The target is a type IV pilin from Cellvibrionaceae, possibly one domain of the full protein. Type IV pilins are the subunits of thin surface filaments that many bacteria use for attachment and movement. The binder is a nanobody of 114 residues, and both chains are numbered sequentially from their first residue.

Target sequence: MAAIAIPSYLESVRKSNRADAKASLTNAAHQMQRCYTLNNTFTDCPMVGTTTSAEEFYNIEVTVTDGGAGFTATATPAKAPQTGDSDCTSMTLNNLGQKDATPDNDGRCW

Starting nanobody: DVQLQESGGGLVQAGGSLRLSCAASGSLSSFVMVGWWRQAPGKEREFVARILKSGSIALADSVKGRFTISIDSAENTLALQMNRLKPEDTAVYYCFALSSRKYWGQGTQVTVSS

This is the structural model for those sequences.
């Protein structure tokens, strides 16, 4: 146990702030699904485009895919200390509920 | 299916410069994000720089002020200009693109000698 690496203060802050991305991605996806239910397309949904996460640590970009039949919501760091978060430089959530992360989708981000 | 190919790596003295290029088989402007990652021996992959579809740019703290990322739309290439290189910049540099999927290049070696 004593040989297990202990996260630095900065690493701990970065991990905590990832929740801002997750909450904003989940909210964006939820709004996109509501729009789709009403309009039968993701095209022209109000969430399409770029906005900032609630705590402003992330840019949230929603892009329509598959000709309007899908979307991807992407969170990327917008301000310090998240701009130095090498373990999670993007998190994505798509219209099928699939989660991904960059560089690796290994549980550290989601 | 998208193919990414890096070029421009090599051996350079500390303090020198290199310019990396990444050619894509599809339009770079169509990706949600494009960028550069690097991996040194025995270490995990590390973020270097990225550009969002909106044009927003971010760089890792360790390279700010030394590296510049850009897209050459005429040549459909993603570039990384690396100045004032240090031995700790030695790594394999990977081009990355994100759409509905993640795409990685094969990597190009950059070696900075002291």
């Amino acid at each position: 146990m004593a040989a297990i690496a202990i996260p630095s203060y900065l690493e701990s802050v970065r991990k905590s702030n990832r929740a801002d991305a997750k909450a904003s991605l989940t909210n964006a996806a939820h709004q996109m699904q509501r729009c789709y239910t009403l309009n039968n397309t993701f095209t022209d949904c109000p969430m399409v485009g770029t906005t900032t996460s609630a705590e402003e640590f992330y840019n949230i970009e929603v892009t329509v895919t598959d000709g309007g039949a899908g979307f991807t919501a992407t969170a990327t760091p917008a301000k310090a200390p998240q701009t130095g978060d090498s373990d999670c430089t993007s998190m994505t959530l798509n219209n099928l509920g699939q989660k991904d992360a960059t560089p690796d989708n290994d549980g550290r981000c989601w | 299916d998208v193919q990414l190919q890096e070029s421009g790596g090599g051996l350079v003295q500390a303090g020198g410069s290199l310019r990396l290029s990444c050619a894509a088989s599809g339009s770079l402007s169509s990706f949600v994000m494009v960028g550069w990652w690097r991996q040194a021996p025995g270490k995990e992959r590390e973020f270097v720089a990225r550009i969002l579809k909106s044009g927003s740019i971010a760089l890792a703290d360790s390279v700010k002020g030394r590296f510049t990322i850009s897209i050459d739309s005429a040549e459909n290439t993603l570039a990384l200009q690396m100045n004032r290189l240090k031995p700790e910049d030695t790594a394999v540099y990977y081009c990355f693109a994100l759409s509905s999927r993640k795409y990685w290049g094969q990597g190009t070696q950059v070696t900075v000698s002291s």

Both the structures and the outcomes below are computed, not measured: each prediction of binding reflects how a model rates the modelled interface.

The site is a largely polar surface of β-strands and adjoining loops, rich in threonine. Strand residues T74, T76, T89 and T102 offer small side chains with a methyl group beside a hydroxyl, D100 supplies a negative charge, and S86 and P103 lie in loops. In the starting model, the binder's V32 (CDR1) packs on target T74, L52 (CDR2) on T76, and F96 (CDR3) on T102. Framework residues contribute too: W37 packs on T89, T102 and P103, F47 packs on S86 and T89, and E44 forms a salt bridge with target R108. In CDR3, K102 pairs with D100 and also hydrogen-bonds to the backbone of A101. This starting design is the first "current lead", against which variants are compared until one replaces it.

### Variant 1: K102H

The first variant carries a single mutation in CDR3, K102H. It is predicted to be strongly harmful, and the lead is unchanged. In the lead, K102 forms a salt bridge with target D100 and a hydrogen bond to the backbone of A101. With histidine, the model no longer settles on a reliable placement of the binder, so no new contacts can be read. A likely reason is charge: histidine is shorter than lysine and mostly neutral near physiological pH, so it is a poorer partner for D100.

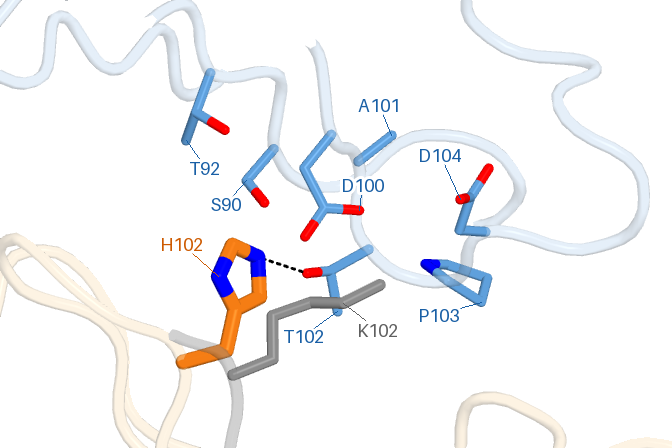
Close-up of K102H near target residues D100, A101 and T102, with the old side chain in gray, the new one in orange and the target's residues in blue. The close-ups each come from a single predicted structure, whose polar contacts are dashed; the text follows the consensus of the predictions, so the two can differ.

### Variant 2: K53N and L98Y

This variant combines K53N in CDR2 with L98Y in CDR3. Predicted affinity falls sharply, and neither mutation is kept. Both residues sit at the edge of the modelled interface: K53 makes only slight contact with target E61, and L98 lightly grazes T74 and S90. After the change the binding pose is no longer dependable. Asparagine removes a positive charge near E61 and tyrosine adds bulk beside T74, but the pair cannot show which matters more.

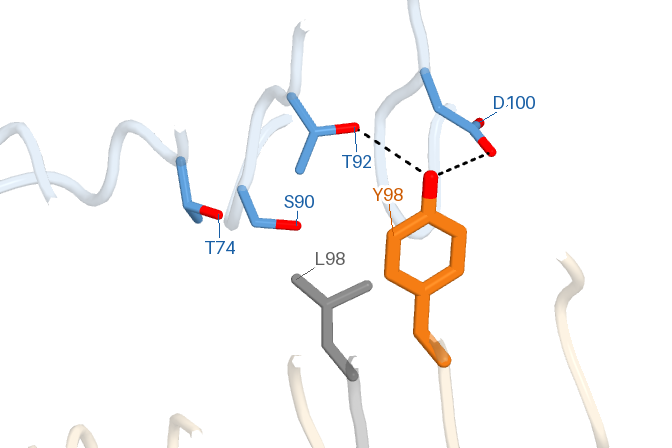
Close-up of L98Y near target residues T74, S90, T92 and D100.

### Variant 3: R50T and K102T

Here R50T in CDR2 is joined by K102T in CDR3. The pair scores far below the current lead, which stays in place. R50 has only a glancing contact with target P77, whereas K102 holds the salt bridge with D100 and the bond to the backbone of A101. The model finds no trustworthy pose for the variant. Threonine is short and uncharged, so losing the pairing with D100 probably contributes, although the R50 change may add to the damage.

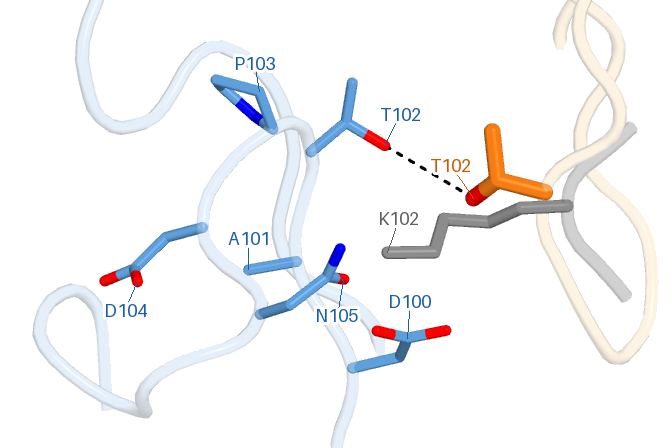
Close-up of K102T near target residues D100, A101, T102 and P103.

### Variant 4: L52H and L98P

The mutations are L52H in CDR2 and L98P in CDR3. Together they are computed to be highly unfavorable, and the lead carries on unaltered. L52 packs on target T76, while L98 lies loosely against T74 and S90. Neither replacement can be followed into a new contact, because the predicted pose is lost. Proline restricts the backbone and histidine is more polar than leucine. Either could plausibly disturb the interface, and the contacts do not separate them.

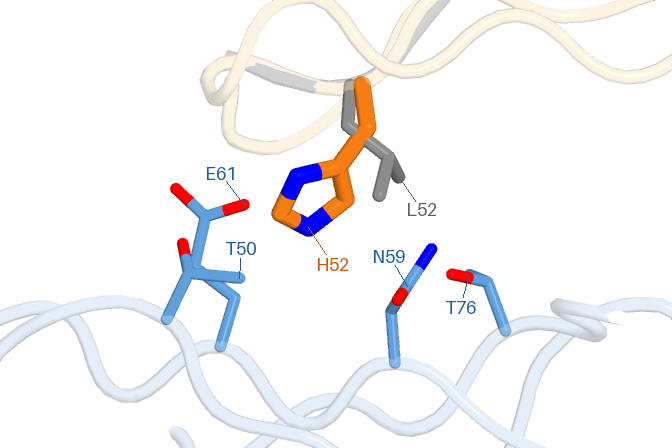
Close-up of L52H, the variant laid onto the earlier design's pose, near target residues T50, N59, E61 and T76.

### Variant 5: S54T and K102F

S54T in CDR2 is paired with K102F in CDR3. The combination is predicted to diminish binding severely, so it is set aside. S54 has no steady contact with the target, while K102 carries the interactions with D100 and the backbone of A101. No reliable arrangement emerges for the variant. Phenylalanine is bulky but has no charge to offer D100, which probably accounts for part of the loss. Any share due to S54T remains unknown.

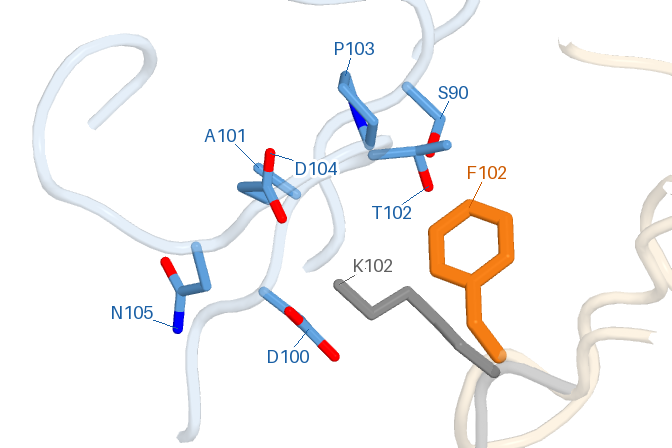
Close-up of K102F, the variant laid onto the earlier design's pose, near target residues D100, A101, T102 and P103.

### Variant 6: F96I and K102N

Two CDR3 residues change together, F96I and K102N. The variant scores far below the current lead, and neither mutation is carried forward. F96 packs its aromatic ring on target T102, next to the place where K102 pairs with D100. The new model gives no dependable pose. Isoleucine keeps the hydrophobic character at 96 but not the aromatic ring, and asparagine is polar but uncharged. The missing charge is a reasonable suspect, though the two effects cannot be told apart.

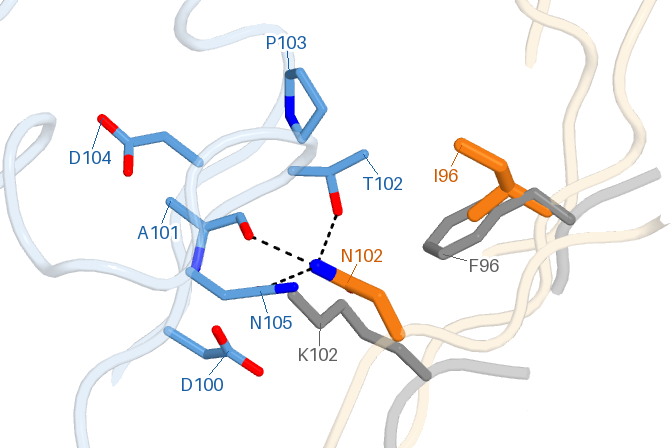
Close-up of F96I and K102N near target residues D100, A101, T102 and P103.

### Variant 7: L98A

This variant has one mutation, L98A in CDR3. It is predicted to be very harmful, and leucine stays. The size of the fall is surprising, because L98 makes only faint contact with target T74 and S90. Once it is trimmed to alanine, the model cannot place the binder with any certainty. Alanine gives up most of leucine's hydrophobic bulk, but such light contacts do not by themselves explain so large an effect.

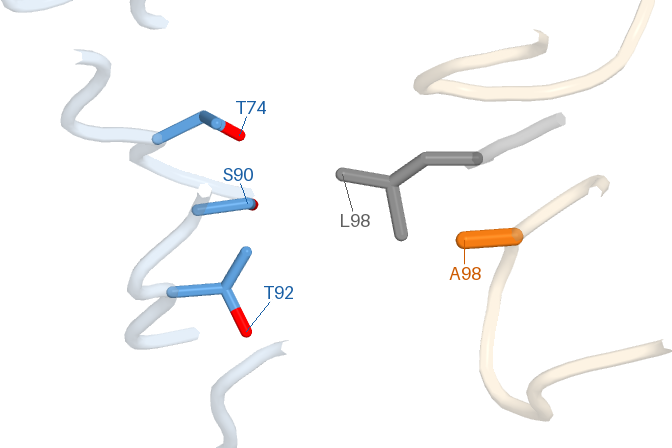
Close-up of L98A near target residues T74, S90 and T92.

### Variant 8: K53L and S54F

Two neighbors in CDR2 change, K53L and S54F. Predicted affinity drops steeply, and the lead remains as it was. K53 lies lightly against target E61, and S54 touches nothing consistently. The variant yields no pose worth interpreting. Both replacements are hydrophobic, and K53L also removes a positive charge close to an acidic residue, which is unlikely to suit this polar edge. The mutations were made together, so the blame cannot be divided.

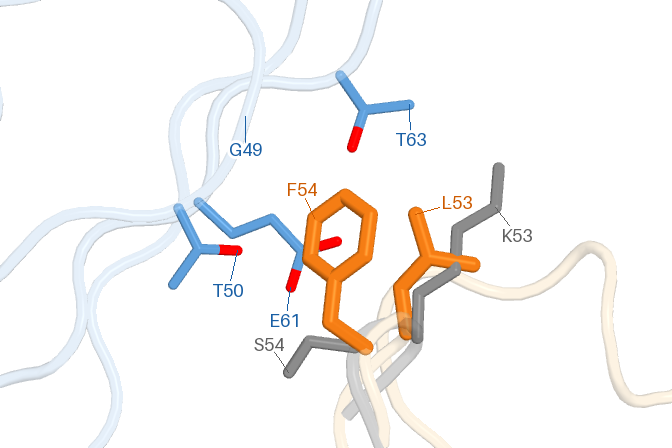
Close-up of K53L and S54F, the variant laid onto the earlier design's pose, near target residues G49, T50, E61 and T63.

### Variant 9: L52Y and S54N

CDR2 changes again, this time with L52Y and S54N. The pair is predicted to boost binding, and both mutations enter the current lead. L52 packs on target T76 alone. Y52 packs on T76 and P77 and also hydrogen-bonds to the backbone of T89. N54 only brushes N59, where S54 has no lasting contact. Elsewhere, M33 now packs on T102, and K102 gains a hydrogen bond to the backbone of P103. Tyrosine's ring and hydroxyl let it combine packing with a polar contact, which probably helps, although this variant alone cannot isolate it from S54N.

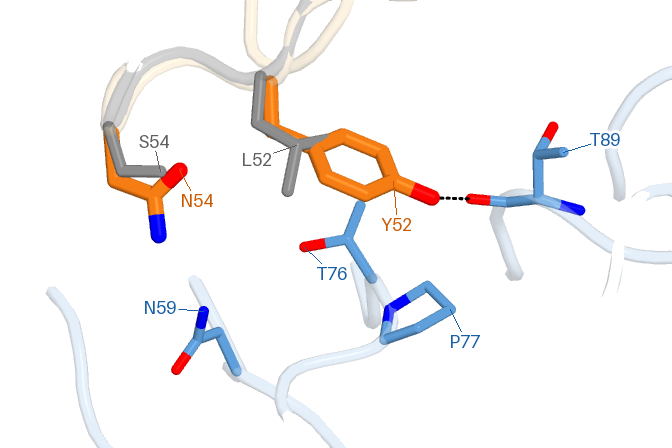
Close-up of L52Y and S54N, the old binder laid onto the new pose, near target residues N59, T76, P77 and T89.

### Variant 10: S99I and S100V

Built on the new lead, this variant carries S99I and S100V, side by side in CDR3. It is computed to be strongly unfavorable, and both serines are retained. S99 lightly touches target T74, and S100 does the same with T65 and T72. With the hydrophobic pair, the confident pose disappears. Isoleucine and valine are bulkier than serine and lack its hydroxyl, so they may fit poorly against these threonines. Which of the two does more harm is not resolved.

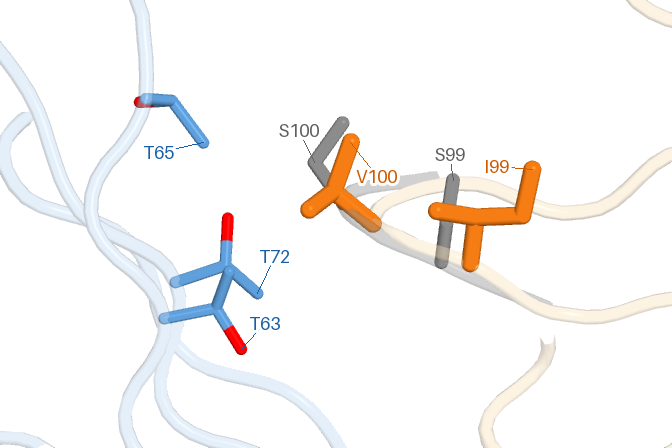
Close-up of S99I and S100V near target residues T63, T65 and T72.

### Variant 11: L98M and K102E

Both mutations are in CDR3, L98M and K102E. The result is predicted to be severely harmful, and the lead does not change. L98 lies loosely near target T74, S90 and T102. K102 now does more than in the starting design, packing on D100, forming the salt bridge with it, and hydrogen-bonding to the backbone of A101 and P103. The variant has no credible pose. Glutamate would place a negative charge near D100, so repulsion is the likeliest cause, with any effect of L98M left open.

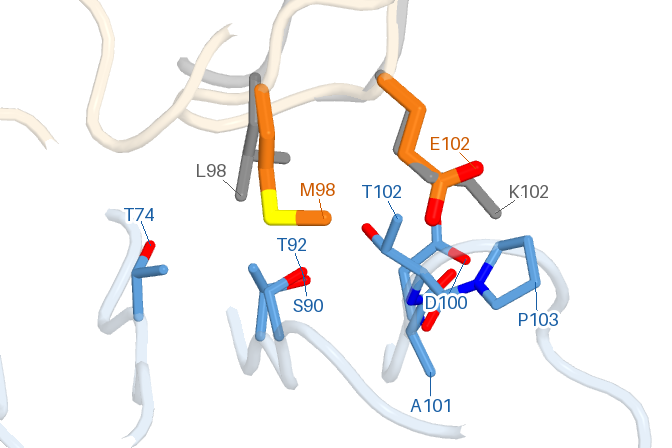
Close-up of K102E and L98M, the variant laid onto the earlier design's pose, near target residues T74, S90, D100 and A101.

### Variant 12: M33S and F96H

M33S in CDR1 is combined with F96H in CDR3. Predicted affinity falls by a large margin, and neither mutation is adopted. In the lead, M33 packs on target T89 and T102, and F96 packs on T102 as well, so the variant alters two hydrophobic contacts that share a threonine. The model then fails to find a firm placement. Both new side chains are more polar, and weaker hydrophobic packing around T102 is a plausible reason.

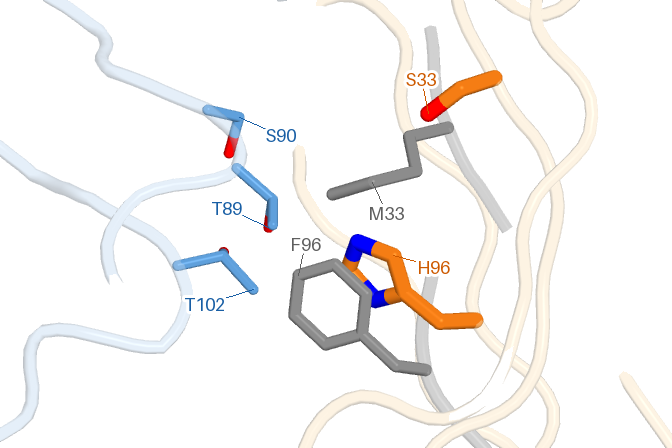
Close-up of M33S and F96H near target residues T89, S90 and T102.

### Variant 13: N54S

The single mutation N54S, in CDR2, restores the starting residue at that position. It scores above the current lead and is carried forward. N54 has only a marginal contact with target N59, and S54 loses even that, while F47 packs on T89 in the new model. The local contacts therefore do not explain the gain. The comparison is still informative: the lead now differs from the starting design only by L52Y, so the predicted improvement does not depend on asparagine at 54.

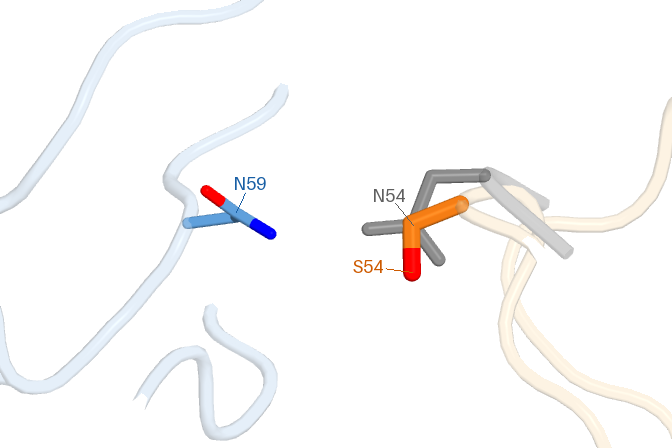
Close-up of N54S near target residue N59.

### Variant 14: L98E and S100A

CDR3 receives L98E and S100A. The two are predicted to be harmless, leaving the score about level with the lead, and they are not carried forward. L98 merely grazes target T74 and S90, whereas E98 hydrogen-bonds to S90 and T102. S100 lies lightly against T65 and T72, whereas A100 packs on T63. V32 and Y52 also gain packing, but K102 loses its packing on D100 and its bond to the backbone of P103, and W104 no longer packs on P103. These gains and losses may roughly cancel.

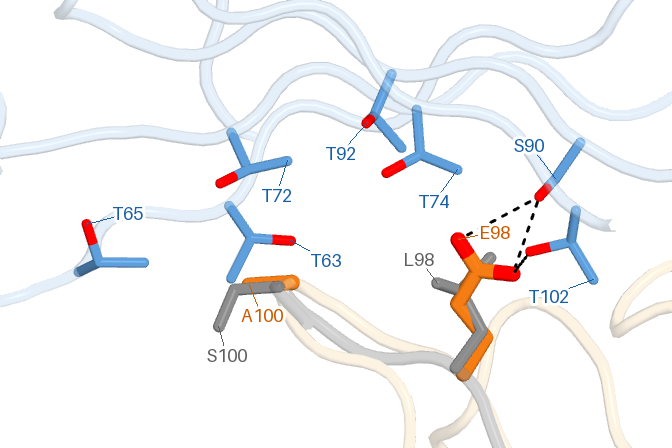
Close-up of L98E and S100A near target residues T63, T72, S90 and T102.

### Variant 15: L98Y

L98Y in CDR3 is now tried alone on the current lead. It is predicted to be highly harmful, and L98 stays. The starting contact is again slight, against target T74 and S90, and the tyrosine version has no dependable pose. This isolates the mutation that accompanied K53N earlier and shows that it is damaging by itself in this background. The larger aromatic side chain may be hard to accommodate, though the contacts give no direct evidence of how.

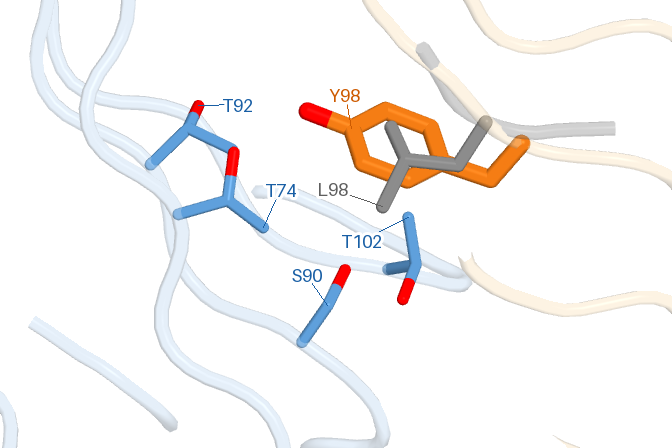
Close-up of L98Y near target residues T74, S90, T92 and T102.

### Variant 16: V32I and S99T

The mutations are V32I in CDR1 and S99T in CDR3. Predicted affinity rises, and both become part of the current lead. V32 only skims target E61, T74 and T76, while I32 packs on E61 and T74. T99 keeps the same light touch on T74 that S99 had. Isoleucine is slightly larger than valine and equally hydrophobic, so fuller packing is a plausible source of the gain. The pair is not separated, however, and S99T may also contribute.

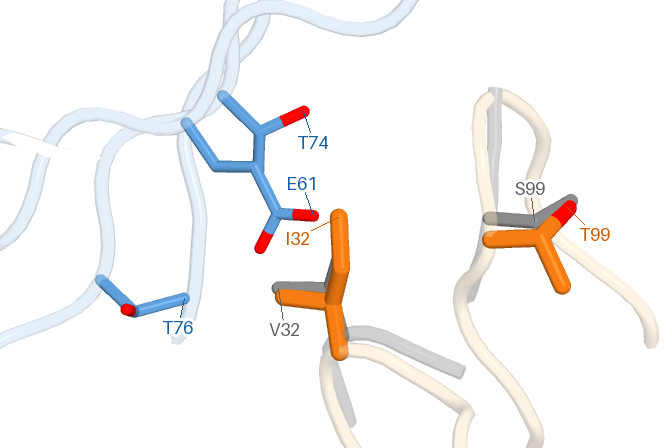
Close-up of V32I and S99T near target residues E61, T74 and T76.

### Variant 17: R50N and S100D

R50N in CDR2 is paired with S100D in CDR3. The variant is computed to be unfavorable, though less drastically than many others, and the lead holds. R50 hydrogen-bonds to the backbone of target T83, but N50 only grazes T89. D100 of the binder packs on T65, where S100 had light contacts with T63, T65 and T72. Y52 also loses its bond to the backbone of T89, K102 its packing on the target's D100, and W104 its packing on P103. Asparagine is shorter than arginine and uncharged, which may explain the lost T83 contact, but the overall fall belongs to the pair.

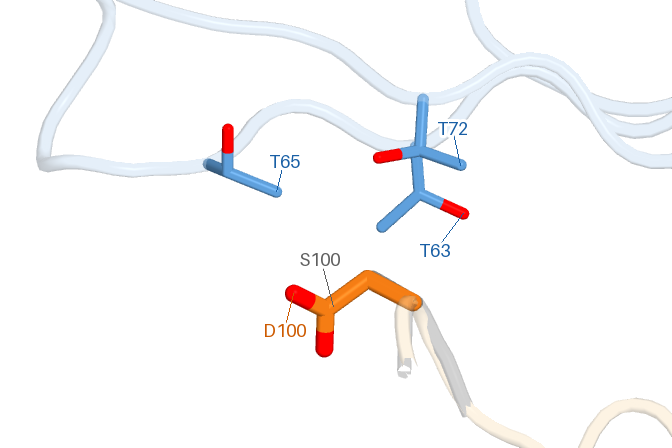
Close-up of S100D near target residues T63, T65 and T72.

### Variant 18: Y52D

Y52D changes a single residue in CDR2. It is predicted to diminish binding greatly, and tyrosine is kept. Y52 packs on target T76 and P77 and hydrogen-bonds to the backbone of T89, while D52 barely reaches P77. M33 loses its packing on T102, and both W37 and W104 lose theirs on P103. New contacts between E44 and N105 do not make up the difference. Aspartate is small and charged and has no aromatic ring, so it probably cannot replace tyrosine's packing here.

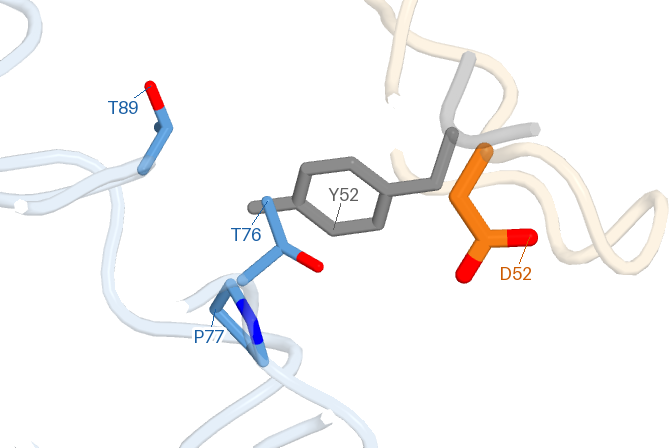
Close-up of Y52D near target residues T76, P77 and T89.

### The resulting design

The best design is the lead that emerges from V32I and S99T. It differs from the starting nanobody by V32I, L52Y and S99T, and it scores far above it in the predictions.

Final nanobody: DVQLQESGGGLVQAGGSLRLSCAASGSLSSFIMVGWWRQAPGKEREFVARIYKSGSIALADSVKGRFTISIDSAENTLALQMNRLKPEDTAVYYCFALTSRKYWGQGTQVTVSS

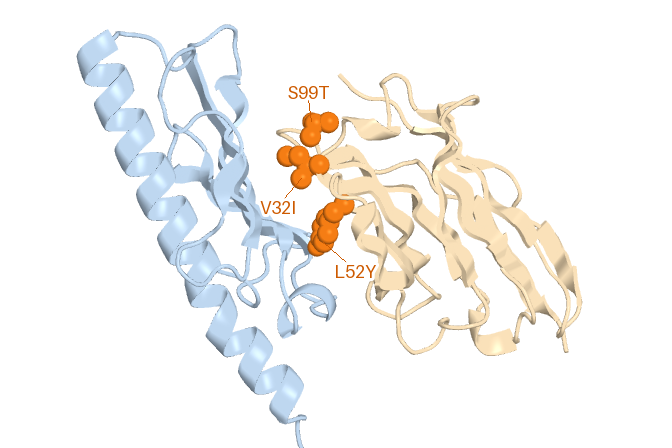
The whole final complex, with the target in pale blue, the binder in pale orange, and the side chains that differ from the start shown as orange spheres.

### What this target asks of a binder

The predictions favor a binder that sets hydrophobic and aromatic side chains against the threonine-rich strands and a positive charge against D100. Position 102 gives the most consistent signal. Lysine reaches D100 and the backbone of A101 and P103, and every variant with histidine, threonine, phenylalanine, asparagine or glutamate there falls far behind. Only histidine was tested alone, but the shared lesson is to keep the lysine.

Position 52 favors tyrosine, which packs on T76 and P77 and bonds to the backbone of T89. It improves on leucine, while aspartate is strongly unfavorable; histidine also failed, but alongside L98P. Around T102 and T89, M33 and F96 appear to want hydrophobic side chains, with an aromatic one at 96, although their replacements were always tested in pairs. At position 32, isoleucine looks favorable against E61 and T74, with the credit shared with S99T.

At the edges, the predictions favor restraint. K53 forms a salt bridge with E61 in the final model, and both variants that removed its charge fared badly, each with a second mutation. R50 bonds to the backbone of T83 and also seems worth keeping, with the same reservation. Serine serves better than asparagine at 54. Positions 99 and 100 accept some small changes, but the bulkier hydrophobic pair there is strongly unfavorable. L98 is the main puzzle: its contacts are slight, yet alanine and tyrosine are each very harmful alone, while glutamate is tolerated together with S100A. Leucine is the safer choice there, for reasons the contacts do not reveal. W37, F47 and W104 also pack on the target in the final model, but they were never varied, so their importance is inferred from contacts alone.